# Nanobody design against a GxxExxY protein

The target was a GxxExxY protein from Bacteroidota, possibly a single domain of it.

Target sequence: MNNTDRNRIIAQIESMMNQIWEKLGEGLPLATYRECLIFELRSAMLSFRENVVIPVTYKYFKPENQLKVDLLIENEIPVEIEMESSEAHRKMMAVLRHSGKPIGLLITLQVKPVRFILNKITYPQKIR

Starting nanobody, numbered sequentially along the chain: QVQLQESGGGLVQAGGSLRLSCTVSGRTSSNYALGWFRQAAGKGREFVAAMRWSDGSTYHTDSVKGRFTISKDSAKNTMYLQMNSLKPEDTAVYYCAHRDFVSSGGKDPSTLNWGQGTQVTVSS

Backbone model:
């Protein structure tokens, strides 16, 4: 999958989240918005896995505490729904770095004002 | 353009089995998915199961997990839905659908191509 295809899928997911927000409004648990996104992904025939472990290895050792991401779309695009924070942004960068995926979508709930922010996050790929 | 031909629907008693087929012909990219949707009378189309053609990866909606199995025969360009332990609530028109993930071609990836549908009726 190339980056043009990734960006097209991300744009579709962004449209899904905008529709979900427009219909449901604020005040629901993050899990509720996540379940609605999963419904939309199935309806669009986008495959996904939930609660995906992103392997982290230090030398030959694999720690017990690993990175996880909410969704991995088409085995290519990490997607996370979280409260807005600098930690959420750093986590998505780490997910991209350790998974080798070039682009992810971080969907954050901001509290002042209350809204979803749709953050397309890119991680520089090594050039050889 | 891609063309989808469904078959295998019919009338079956509860607890029975059916196998649906969807044969793909025409031009497709190397990056596409095939899936099954169903539509009961008076309801919208709902997702049942899908497969990414290139690697055979699959997933199902929760209500059919363990009862329905999606598979393929690459030589025949045919996807199957094996439906076991059928229930009256599985009664619907079943549609094959195609989603193309074509790269720089400019096609809107949100567009599904549909087959004609095949009726499945599960009687008690």
């Amino acid at each position: 999958m190339n980056n043009t295809d990734r960006n097209r899928i991300i744009a579709q997911i962004e449209s899904m989240m905008n529709q979900i927000w427009e219909k449901l409004g604020e005040g629901l648990p993050l899990a509720t918005y996540r379940e609605c996104l999963i419904f939309e992904l199935r309806s669009a025939m986008l495959s996904f896995r939930e609660n995906v472990v992103i392997p982290v290895t230090y030398k030959y050792f694999k720690p017990e505490n690993q990175l996880k991401v909410d969704l991995l779309i088409e085995n290519e695009i990490p997607v996370e729904i979280e409260m807005e924070s600098s930690e959420a942004h750093r986590k998505m960068m780490a997910v991209l770095r350790h998974s080798g995926k070039p682009i992810g979508l971080l969907i954050t709930l901001q509290v002042k004002p209350v809204r979803f922010i749709l953050n397309k996050i890119t991680y520089p790929q090594k050039i050889r | 353009q891609v063309q989808l031909q469904e078959s295998g629907g019919g009338l079956v008693q509860a607890g029975g089995s059916l196998r649906l087929s969807c044969t793909v012909s025409g031009r497709t990219s190397s990056n596409y998915a095939l899936g099954w949707f169903r539509q009961a009378a008076g309801k919208g189309r709902e997702f049942v199961a899908a497969m990414r053609w290139s690697d055979g990866s699959t997933y199902h909606t929760d209500s059919v997990k363990g009862r329905f199995t999606i598979s393929k025969d690459s030589a025949k360009n045919t996807m199957y839905l094996q439906m076991n332990s059928l229930k009256p609530e599985d009664t619907a028109v079943y549609y094959c659908a195609h989603r193309d993930f074509v790269s720089s071609g400019g096609k809107d990836p949100s567009t599904l191509n549909w087959g004609q549908g095949t009726q499945v009726t599960v009687s008690s």

All structures and binding effects described here were inferred by computation, and none was observed experimentally.

Design 1. The swap S110G, in CDR3, left predicted binding about the same. The serine had rested against target Q12, which glycine only grazed. Binder Y59 also lost its hydrogen bond to the backbone of target L46, and binder F101 lost its packing against that leucine, apparently at little cost. The starting design was kept.

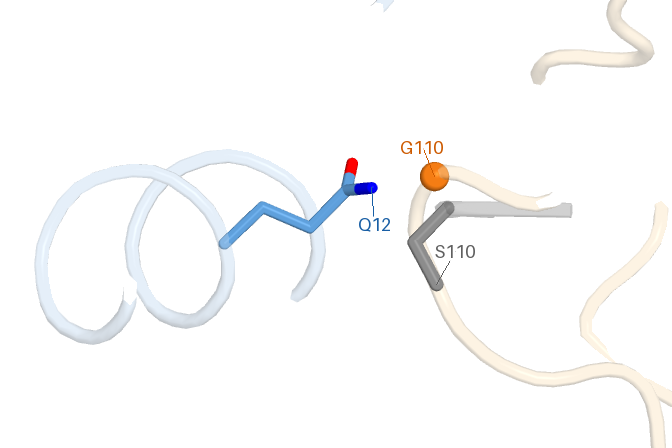
S110G beside target Q12, with the old side chain in gray, the new residue in orange and the target's residues in blue. These views use one predicted model apiece and draw its polar contacts as dashes; the description keeps to bonds found in a majority of the models.

Design 2. R99Q, in CDR3, gave a poorer predicted binder than the start and was dropped. Arginine had hydrogen-bonded to target Q12 while lying against target M45 and L46. The variant could not be placed reliably, perhaps because the shorter, neutral glutamine could not serve both roles.

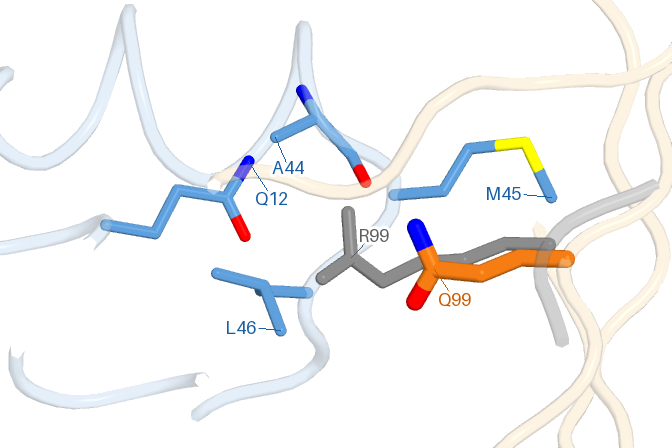
R99Q laid onto the earlier pose, with target Q12, A44, M45 and L46.

Design 3. With S103A in CDR3, the nanobody was neither a better nor a poorer predicted binder, and serine stayed. Its backbone had hydrogen-bonded to target D5, whereas alanine only brushed target R8. The same two contacts with target L46 disappeared as in design 1, again suggesting that they were dispensable.

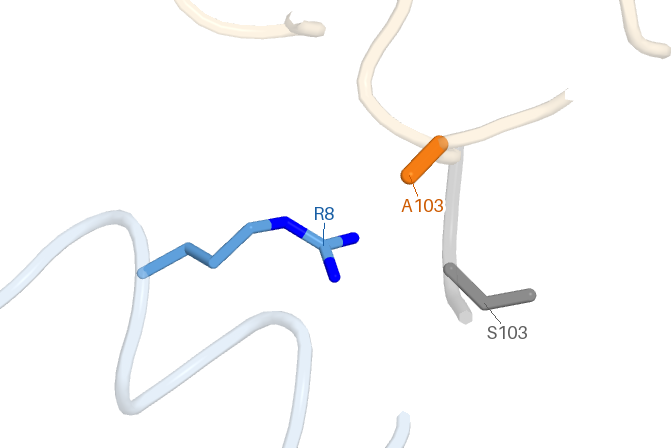
S103A near target R8, with the old binder laid onto the new pose.

Design 4. R99I made a poorer predicted binder and was set aside. Arginine's contacts with target Q12, M45 and L46 gave way to an uncertain pose. Isoleucine is hydrophobic, like the latter two residues, but its branched side chain has less reach and cannot hydrogen-bond, which may explain the loss.

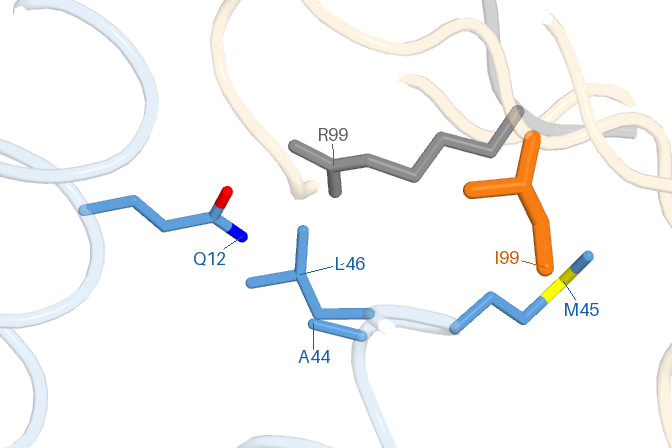
R99I superimposed on the earlier pose, beside target Q12, A44, M45 and L46.

Design 5. The CDR1 swap N31L produced a poorer predicted binder, so asparagine was retained. It had made only glancing contact with target M1, yet the leucine variant had no dependable placement. So faint a contact did not explain the result.

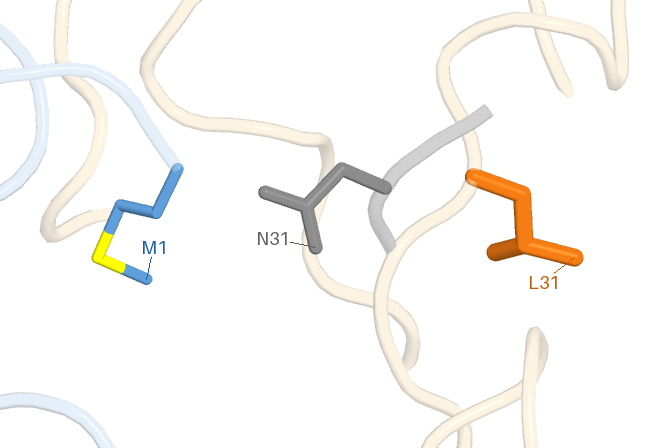
N31L laid onto the earlier pose, near target M1.

Design 6. F101N, in CDR3, was about as good a predicted binder as the start and did not replace it. The phenyl ring had packed against target L46 and E74, while asparagine just reached E74. The ring therefore seemed to contribute little in this pose.

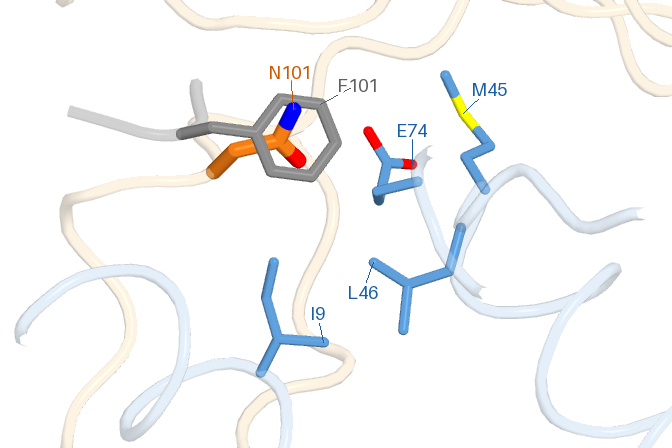
F101N with target I9, M45, L46 and E74.

Design 7. G35L, in CDR1, yielded a poorer predicted binder and was discarded. Glycine had sat just within reach of target M45, and no convincing complex emerged with leucine. The added side chain may have taken up room that the methionine needed among binder F37, A97, R99 and L112.

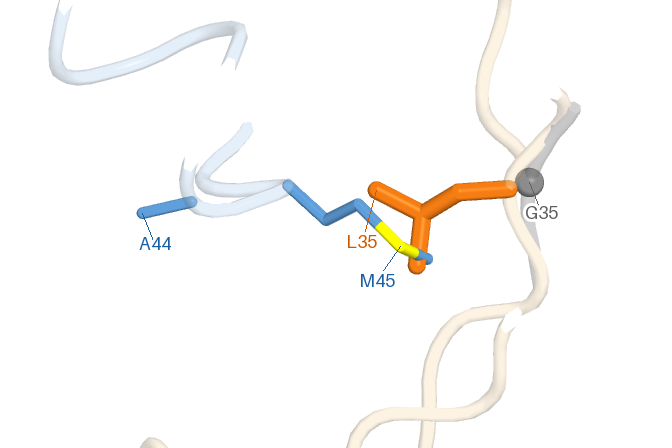
G35L placed on the earlier pose, with target A44 and M45.

Design 8. Carrying R99P, the nanobody was a poorer predicted binder, and arginine stayed. The hydrogen bond to target Q12 and the packing against target M45 and L46 were replaced by no reliable arrangement. Proline can distort a loop, but the similar results with glutamine and isoleucine pointed more simply to a need for arginine's length and polar tip.

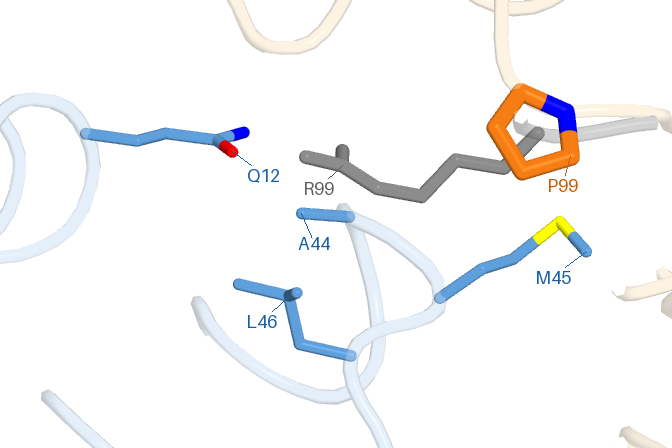
R99P laid onto the earlier pose, among target Q12, A44, M45 and L46.

Design 9. G35S gave a poorer predicted binder, leaving the start as the best design so far. Where glycine had skimmed target M45, serine left the pose unresolved. Since a small polar residue and a large hydrophobic one had both fared badly, the position probably needed glycine's lack of bulk or its backbone freedom.

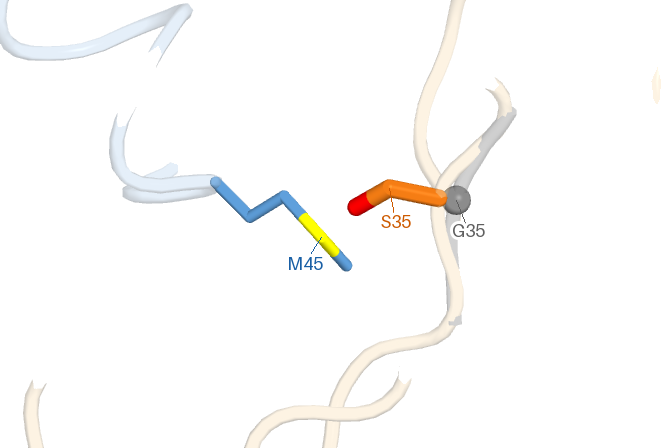
G35S superimposed on the earlier pose, beside target M45.

Design 10. R52S, in CDR2, made a far better predicted binder and became the best design so far. Arginine had formed a salt bridge with target E74, whereas serine hydrogen-bonded to both target S47 and E74. Its neighbors joined in: binder W53 packed against target M1 and E74, and binder S54 gained a hydrogen bond to E74. Binder Y59 lost its hydrogen bond and packing with target L46. Removing the long arginine plausibly let the loop settle closer, trading one flexible charge pair for several short-range contacts around the glutamate.

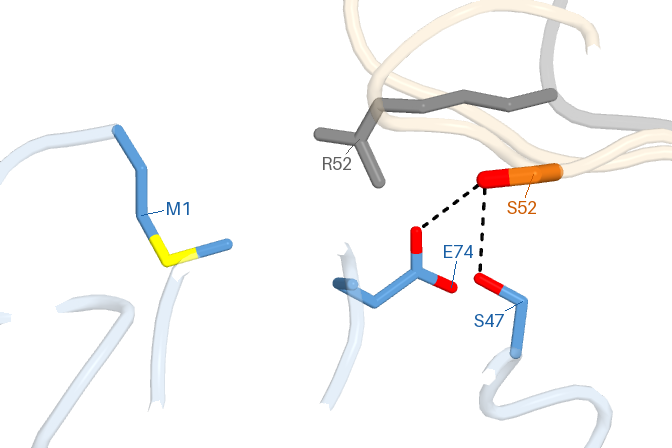
R52S with target M1, S47 and E74.

Design 11. Adding S54T, in CDR2, to the R52S design gave a comparable predicted binder, and the swap was not kept. Serine had hydrogen-bonded to target E74 through both backbone and side chain, while threonine retained only the packing. Binder W53 lost its contact with E74 too. In possible compensation, binder A50 met target M45 and binder Y59 hydrogen-bonded to that methionine's backbone.

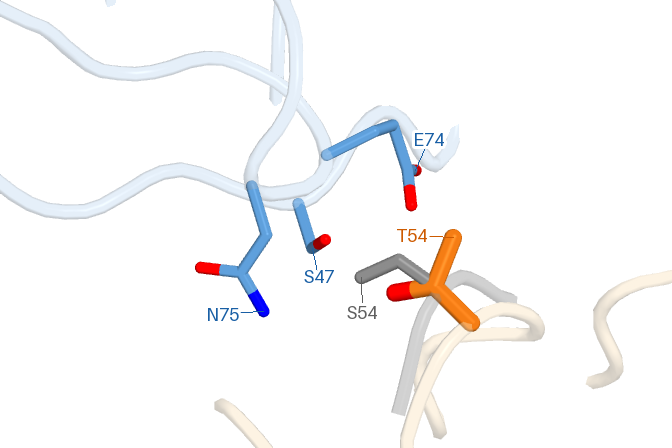
S54T with target S47, E74 and N75.

Design 12. S110I changed predicted binding little, so the R52S design stood. In that design the serine had no consistent target contact, and isoleucine reached target Q12. Binder W53 gained contact with target D5, and binder Y59 and A97 with target M45, while binder F101 left target E74. As both glycine and isoleucine had been tolerated, side-chain size seemed unimportant here.

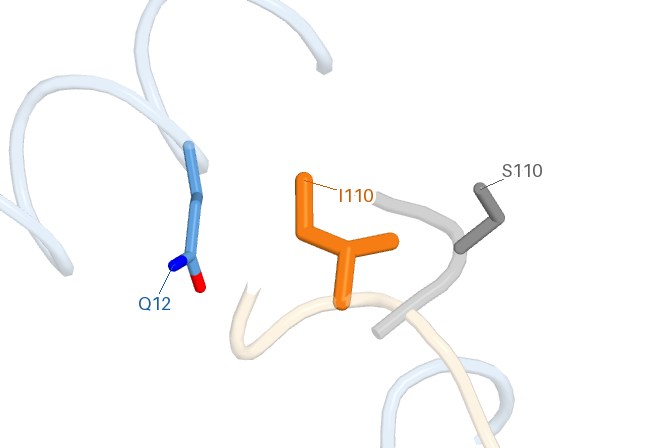
S110I beside target Q12.

Design 13. The CDR3 swap L112F produced a better predicted binder and was carried forward with R52S. Leucine had packed against target M45 alone, and phenylalanine covered target A44 as well. Binder A33 and A50 also met M45, and binder W53 reached target D5. Meanwhile, binder R99 lost its packing with target L46, and binder F101 with target I9 and E74. The broader ring probably helped enclose the methionine, whose flexible, sulfur-containing side chain suits aromatic neighbors.

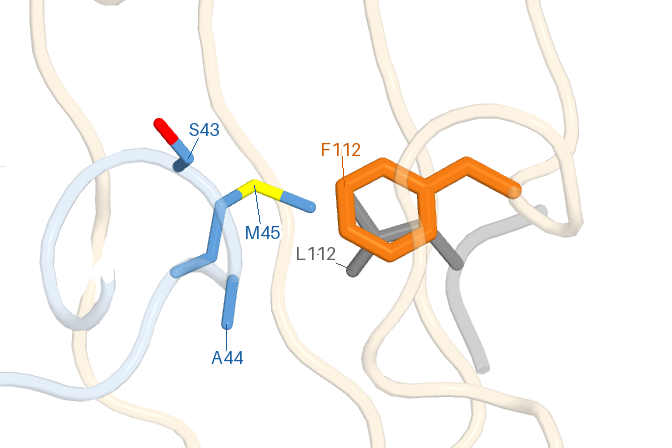
L112F with target S43, A44 and M45.

Design 14. Y32I, in CDR1, was a poorer predicted binder than the best design so far and was dropped. Neither residue touched the target consistently, but packing was lost between binder Y59 and target L46, and between binder K107 and target Q12. The effect was presumably indirect, with tyrosine perhaps supporting the shape of the binding loops.

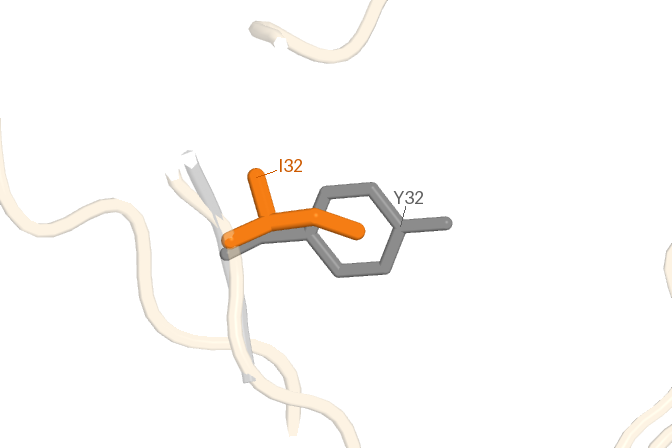
Y32I, with no target residue close enough to be drawn.

Design 15. With D55E in CDR2, the nanobody was a far poorer predicted binder, and aspartate was retained. Aspartate had only skirted target N75, while glutamate hydrogen-bonded to it and packed against it. These gains did not account for the outcome. The charge was unchanged, so the extra methylene may have unsettled the loop facing target E74.

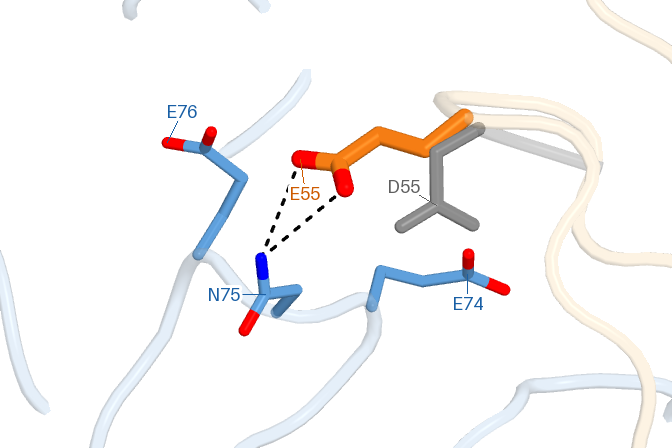
D55E with target E74, N75 and E76.

The best design overall carried R52S and L112F. It was a far better predicted binder than the start, and its interface was modelled with moderate confidence.

Final sequence: QVQLQESGGGLVQAGGSLRLSCTVSGRTSSNYALGWFRQAAGKGREFVAAMSWSDGSTYHTDSVKGRFTISKDSAKNTMYLQMNSLKPEDTAVYYCAHRDFVSSGGKDPSTFNWGQGTQVTVSS

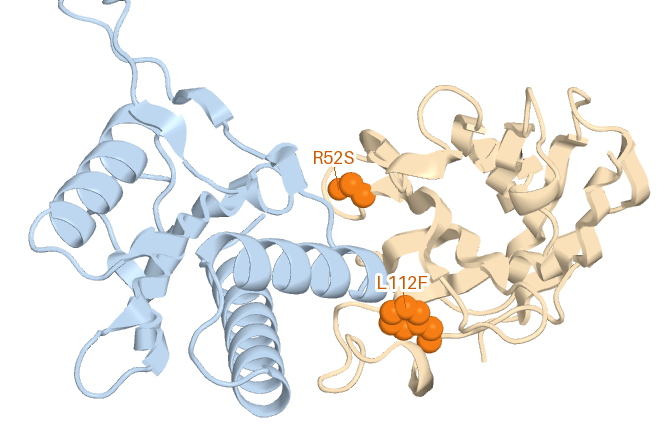
The whole final complex, with the target pale blue, the binder pale orange and the side chains changed by R52S and L112F as orange spheres.

The predictions favored a binder that enclosed target M45 and offered short polar side chains to target E74. In the final model, binder A33, F37, A50, Y59, A97 and F112 surrounded the methionine, with phenylalanine preferred over leucine at 112. Binder S52, W53 and S54 gathered around the glutamate, with serine much preferred over arginine at 52. Arginine was favored at binder position 99, where it hydrogen-bonded to target Q12 and the backbone of target A44. Binder F47 packed against target R42 and binder D62 formed a salt bridge with it, though neither was varied. Binder positions 54, 101, 103 and 110 tolerated the swaps tried without benefit. The predictions argued against replacing the binder's R99 or adding a side chain at its G35, and against N31L, Y32I and especially D55E, despite that swap's conservative chemistry.